Scientist: Which surface does the binder cover on this nucleotidyltransferase domain-containing protein from Myxococcia?
Target: MTERQIRKAIAKVLAGFSAELRGVRVVLFGSRARGTARPRSDYDLGLLGSGRLDARLLFDIRDALERLPTLARFDVVDLGRSDEQFRSRVLEHAEVIFHA
Starting antibody Fv: VH: EVQLQESGPSLVKPSQTLSLTCSVTGDSISFVEWSWIRKFPGNKLEYMGYINTDGSTYYHPSLKSRISITRDTSKNQYYLQLNSVTTEDTATYYCARDVPDYWGQGTSVTVSS VL: DIVLTQSPATLSVTPGDSVSLSCRASQSVSMFLHWYQQKSHESPRLLIKYTSIRLSGIPSRFSGSGSGTDFTLSINSVETEDFGMYFCQQDNSHPYTFGGGTKLEIK

Colleague: Mainly the C-terminal strand and tail, Glu95 to His99, and the neighboring helices. The heavy chain reaches Arg4 and Arg7, while the light chain covers Arg25, Leu48, Leu91 and Glu92. Binder residues carry H: or L:, target residues have no prefix, and numbering is sequential along each chain. Every structure and outcome here is computed, not measured.

Scientist: What happens with isoleucine in place of both H:Ser28 and H:Thr53, and serine in place of L:Tyr96?

Colleague: The variant ranks about level with the start, which remains the incumbent. H:Ile28 rests against Arg4, and H:Ile53 trades threonine's hydrogen bond to the Ile97 backbone for contact with Ala11. L:Ser96 loses tyrosine's hold on His99, though H:Tyr50 gains a bond to that residue's backbone. Gains and losses may cancel.

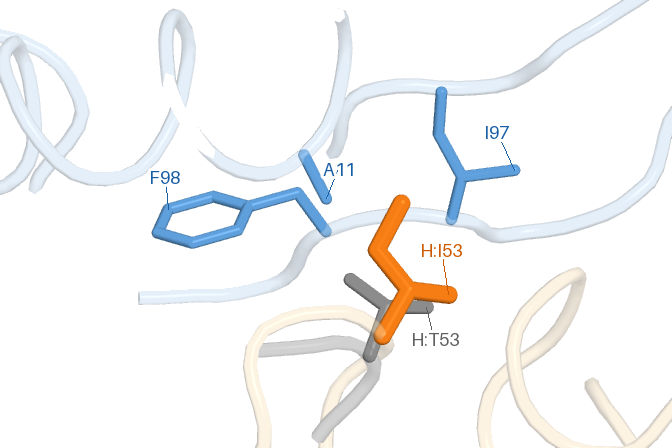
Isoleucine in place of H:Thr53 near Ala11, Ile97 and Phe98, with the old side chain gray, the new orange and the target blue. These views use one predicted model apiece and draw its polar contacts as dashes; only those that persist from model to model count as bonds in the text.

Scientist: And tyrosine in place of H:Phe31, with isoleucine in place of H:Thr53?

Colleague: It ranks lower. The original residues meet Arg4, Arg7 and Ile97, but the variant cannot be placed reliably, so contacts offer no explanation.

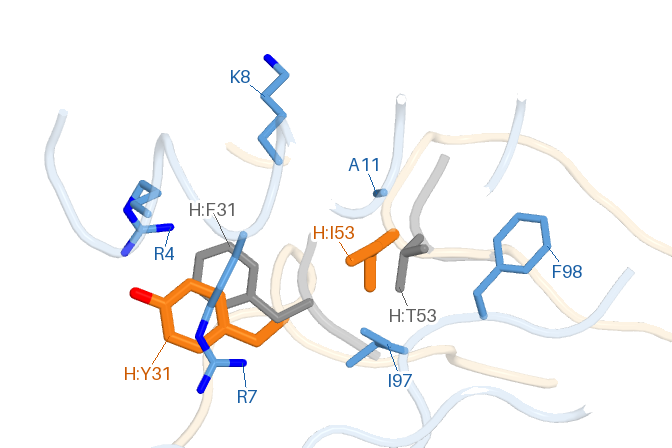
Tyrosine in place of H:Phe31 and isoleucine in place of H:Thr53, with Arg4, Arg7, Ala11 and Ile97.

Scientist: How about isoleucine in place of H:Tyr50 and glycine in place of H:Asn52?

Colleague: Computed binding goes down sharply, and the pose is uncertain. In the incumbent, H:Tyr50 grazes His99 and H:Asn52 hydrogen-bonds to its backbone. Glycine has no side chain to make that bond, which may contribute.

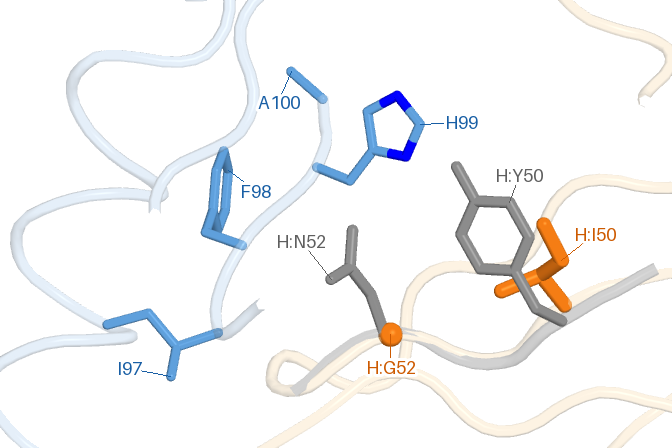
Glycine in place of H:Asn52 and isoleucine in place of H:Tyr50, laid onto the incumbent's pose near Phe98 and His99.

Scientist: What about tyrosine in place of H:Phe31, with arginine in place of H:Tyr58?

Colleague: This ranks higher and becomes the incumbent. In CDR-H1, the ring still lies against Arg4 and Arg7, as suits flat, positively charged groups. In CDR-H2, H:Arg58 hydrogen-bonds to the backbone of the terminal Ala100, where tyrosine made no lasting contact. H:Glu33 and H:Tyr50 also gain bonds to the Val96 and His99 backbones. This fuller grip plausibly outweighs H:Asp27 nearing the similarly charged Glu95.

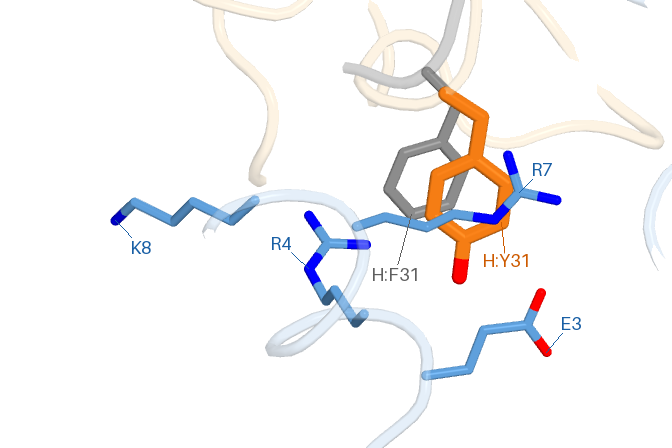
Tyrosine in place of H:Phe31, with Arg4 and Arg7.

Scientist: Now leucine in place of H:Glu33, isoleucine in place of H:Thr53 and alanine in place of H:Pro100?

Colleague: Computed binding goes up greatly, and all three are carried forward. H:Leu33 keeps the main-chain bond with Val96 while removing a charge beside that hydrophobic residue. H:Ile53 nestles against Ala11 and Ile97, bonding backbone to backbone with the latter, and H:Asn52 gains contact with Phe98. Position H:100 stays off the target. A better hydrophobic match is likely, but no mutation can take sole credit, and isoleucine brought no gain in its earlier combinations.

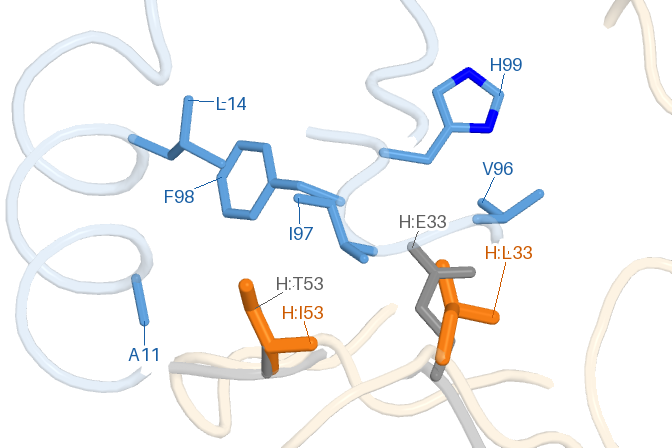
Leucine in place of H:Glu33 and isoleucine in place of H:Thr53, with Ala11, Val96 and Ile97.

Scientist: What do serine in place of H:Tyr31 and tryptophan in place of H:Ile53 do?

Colleague: The variant ranks far lower. Serine leaves Arg4 and only brushes Arg7 and Ile97. Tryptophan keeps isoleucine's contacts and adds Arg7 and Ile10, so touching more is not enough. The lost tyrosine ring, the added bulk or both could be responsible.

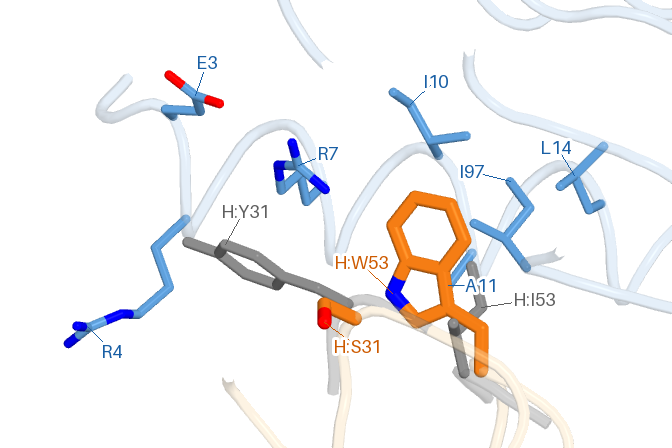
Tryptophan in place of H:Ile53 and serine in place of H:Tyr31, with Arg4, Arg7, Ile10 and Ile97.

Scientist: And serine in place of H:Tyr31, asparagine in place of H:Asp98 and phenylalanine in place of L:Tyr96?

Colleague: Computed binding goes down. H:Ser31 offers Arg7 a backbone hydrogen bond, but no ring to cover the arginines. H:Asn98 bonds to the Val96 backbone, which aspartate only skimmed, while L:Phe96 touches His99 without tyrosine's hydrogen bond. Both variants with H:Ser31 fall, suggesting the ring matters.

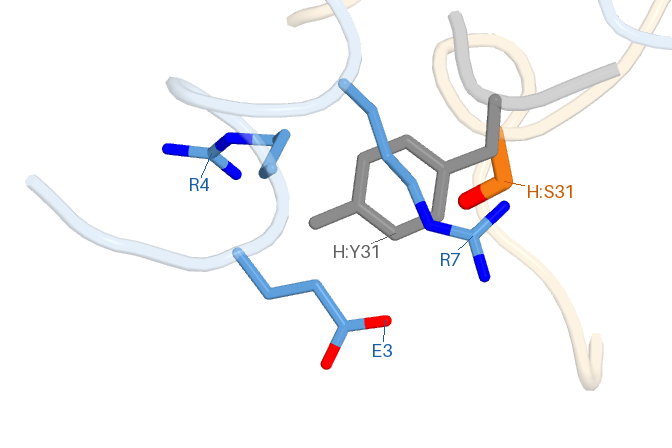
Serine in place of H:Tyr31, with Arg4 and Arg7.

Scientist: How does phenylalanine fare in place of both H:Tyr31 and H:Leu33?

Colleague: Far lower in the ranking. H:Phe31 preserves the arginine contacts, but H:Phe33, while touching Val96 and His99, loses the main-chain bond with Val96. Its larger ring may hold the loop off the strand, though the missing tyrosine hydroxyl could also count.

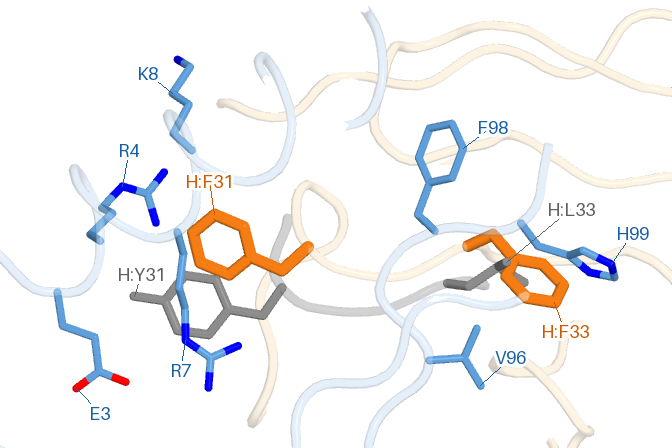
Phenylalanine in place of H:Tyr31 and H:Leu33, with Arg4, Arg7, Val96 and His99.

Scientist: What about tyrosine in place of H:Asn52, histidine in place of L:Phe32 and threonine in place of L:Ile53?

Colleague: Computed binding goes down steeply, with no trustworthy pose. In the incumbent, H:Asn52 meets Phe98 and His99, L:Phe32 covers Arg25 and Leu48, and L:Ile53 lies along Ser88, Leu91 and Glu92. More polar light-chain residues may suit those leucines poorly, and tyrosine may crowd the tail.

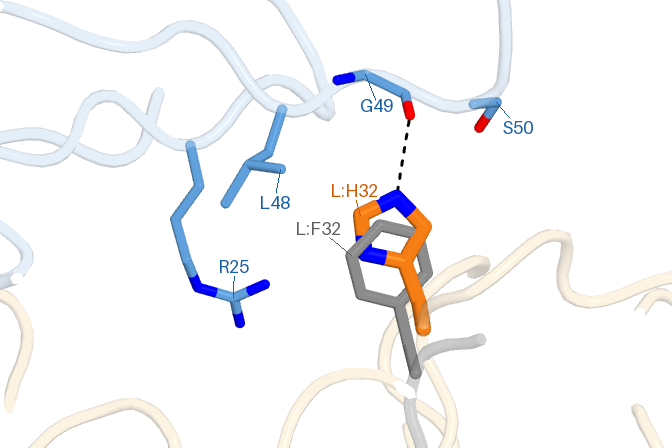
Histidine in place of L:Phe32, with Arg25 and Leu48.

Scientist: And aspartate in place of L:Lys49, with tryptophan in place of L:Tyr96?

Colleague: That ranks much lower. The framework lysine hydrogen-bonds to the backbones of Leu91 and Glu92, near a helix end where exposed carbonyls favor positive charge. Aspartate, short and negative, loses those contacts. L:Trp96 leans on His99 but lacks tyrosine's hydrogen bond. Either loss could matter.

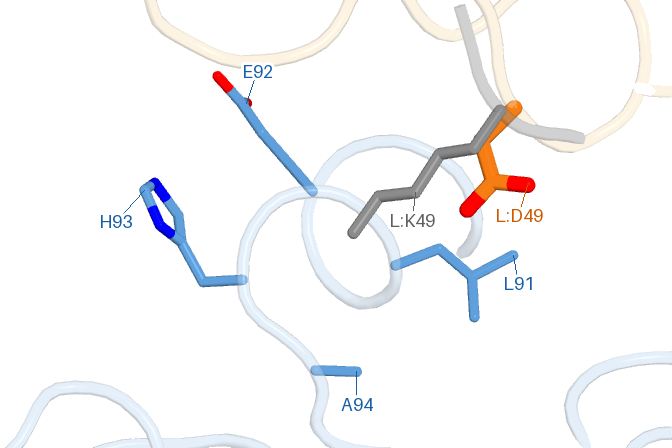
Aspartate in place of L:Lys49, with Leu91 and Glu92.

Scientist: What happens with phenylalanine in place of H:Ile53 and lysine in place of L:Tyr50?

Colleague: Computed binding goes a long way down, and the placement is doubtful. Isoleucine fits against Ala11 and Ile97, and tyrosine against Leu91. Extra bulk at the first site or charge at the second might spoil these hydrophobic contacts.

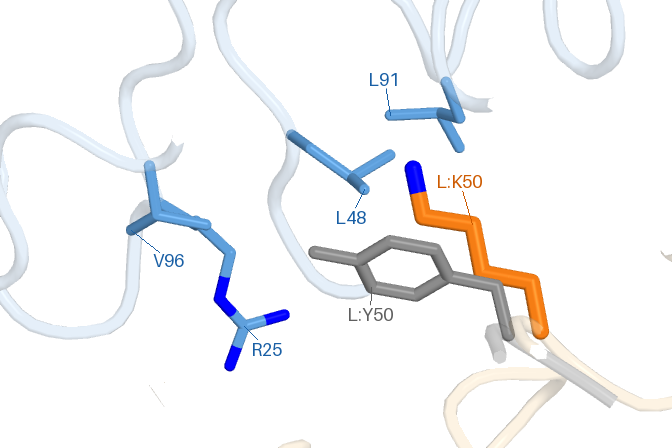
Lysine in place of L:Tyr50, laid onto the incumbent's pose near Arg25, Leu48 and Leu91.

Scientist: How about asparagine in place of H:Asp101 and valine in place of L:Thr51?

Colleague: The variant ranks higher and takes over as incumbent. Neither position holds steady contact with the target, before or after. L:Tyr96 regains close packing with His99, but the contacts don't really explain the improvement.

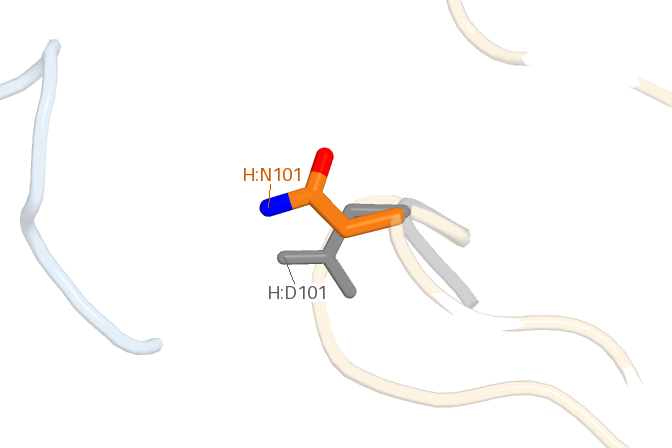
Asparagine in place of H:Asp101, with no target residue close enough to draw.

Scientist: And isoleucine in place of H:Tyr50, with arginine in place of L:Asn92?

Colleague: It ranks far lower. By now H:Tyr50 lies against His99 and bonds to its backbone, whereas isoleucine, with no hydroxyl, hardly reaches it. Position L:92 merely swaps a glancing contact with Arg25 for one with Ser50. H:Ile53 also loses its bond with Ile97, and H:Asp54 leaves Phe98, suggesting that CDR-H2 loosens.

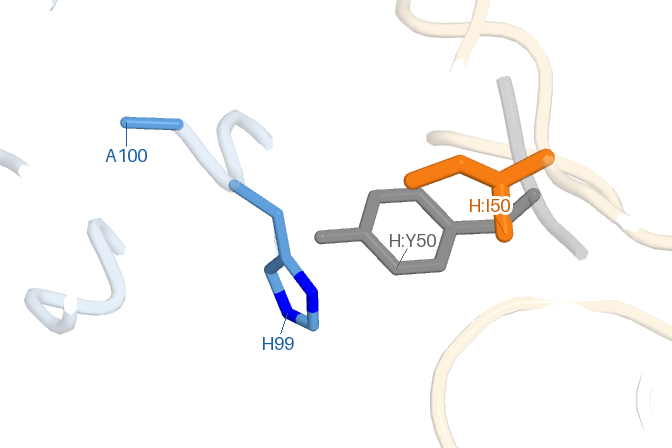
Isoleucine in place of H:Tyr50, with His99 and Ala100.

Scientist: What about glutamate in place of H:Leu33, valine in place of H:Asp54 and lysine in place of L:Asp91?

Colleague: Computed binding goes down heavily. H:Glu33 gives up Val96 and Ile97 for His99, and H:Val54 keeps Ala11 but loses Ala15 and Phe98. L:Lys91 turns a salt bridge with Arg25 into a meeting of like charges. The main-chain bonds to Val96 and Ile97 both vanish, and new hydrogen bonds from H:Tyr50 and L:Tyr96 apparently cannot compensate.

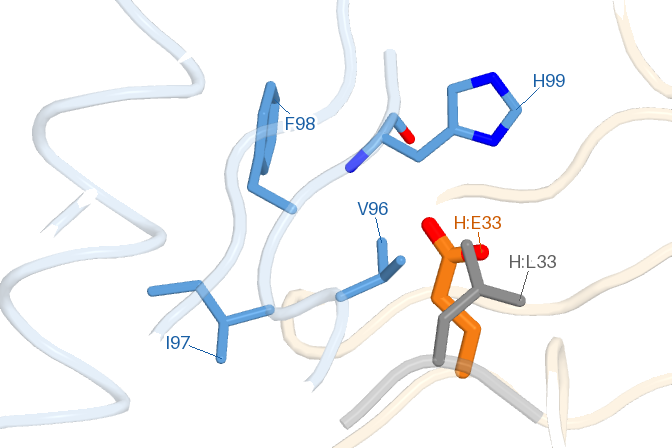
Glutamate in place of H:Leu33, with Val96, Ile97 and His99.

Scientist: And glutamine in place of H:Asn52, with tyrosine in place of L:Asp91?

Colleague: This variant ranks much lower. The longer glutamine keeps the bond to the His99 backbone but loses Phe98. L:Tyr91 lies against Arg25 and retains the backbone bond, but cannot form the salt bridge. H:Leu33 and H:Ile53 lose their main-chain bonds too, so the fit along the strand seems disturbed.

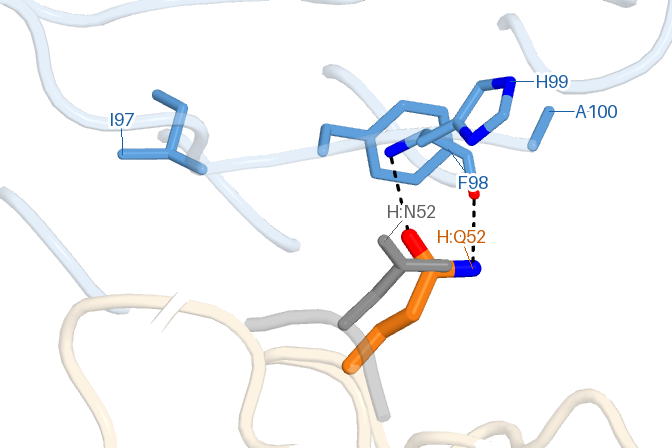
Glutamine in place of H:Asn52, with Phe98 and His99.

Scientist: Which design is best overall?

Colleague: The incumbent carrying H:Tyr31, H:Leu33, H:Ile53, H:Arg58, H:Ala100, H:Asn101 and L:Val51. It ranks far higher than the start, and its interface is predicted with confidence.
Final design: VH: EVQLQESGPSLVKPSQTLSLTCSVTGDSISYVLWSWIRKFPGNKLEYMGYINIDGSTRYHPSLKSRISITRDTSKNQYYLQLNSVTTEDTATYYCARDVANYWGQGTSVTVSS VL: DIVLTQSPATLSVTPGDSVSLSCRASQSVSMFLHWYQQKSHESPRLLIKYVSIRLSGIPSRFSGSGSGTDFTLSINSVETEDFGMYFCQQDNSHPYTFGGGTKLEIK

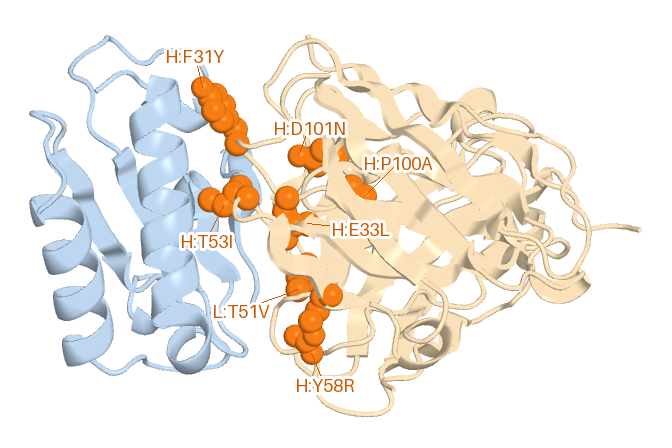
The final complex, with the target pale blue, the binder pale orange and side chains that differ from the start as orange spheres.

Scientist: So what does this target want from a binder?

Colleague: The predictions favor main-chain pairing with Val96 and Ile97, supported by medium-sized aliphatic side chains at H:33 and H:53. They favor an aromatic ring at H:31 against Arg4 and Arg7, and hydrogen bonds to the tail from H:Tyr50, H:Asn52, H:Arg58 and L:Tyr96. H:Arg97 pairs with Glu95 throughout the start and finish, though it is never mutated. On the light chain, they favor an acid at L:91 facing Arg25, lysine at L:49 by the helix end, and hydrophobic cover from L:Phe32, L:Tyr50 and L:Ile53.

They disfavor large rings at H:33, H:52 and H:53, serine at H:31, isoleucine at H:50, and charge reversal at L:49 or L:91. Since every variant combines mutations, each preference remains an inference.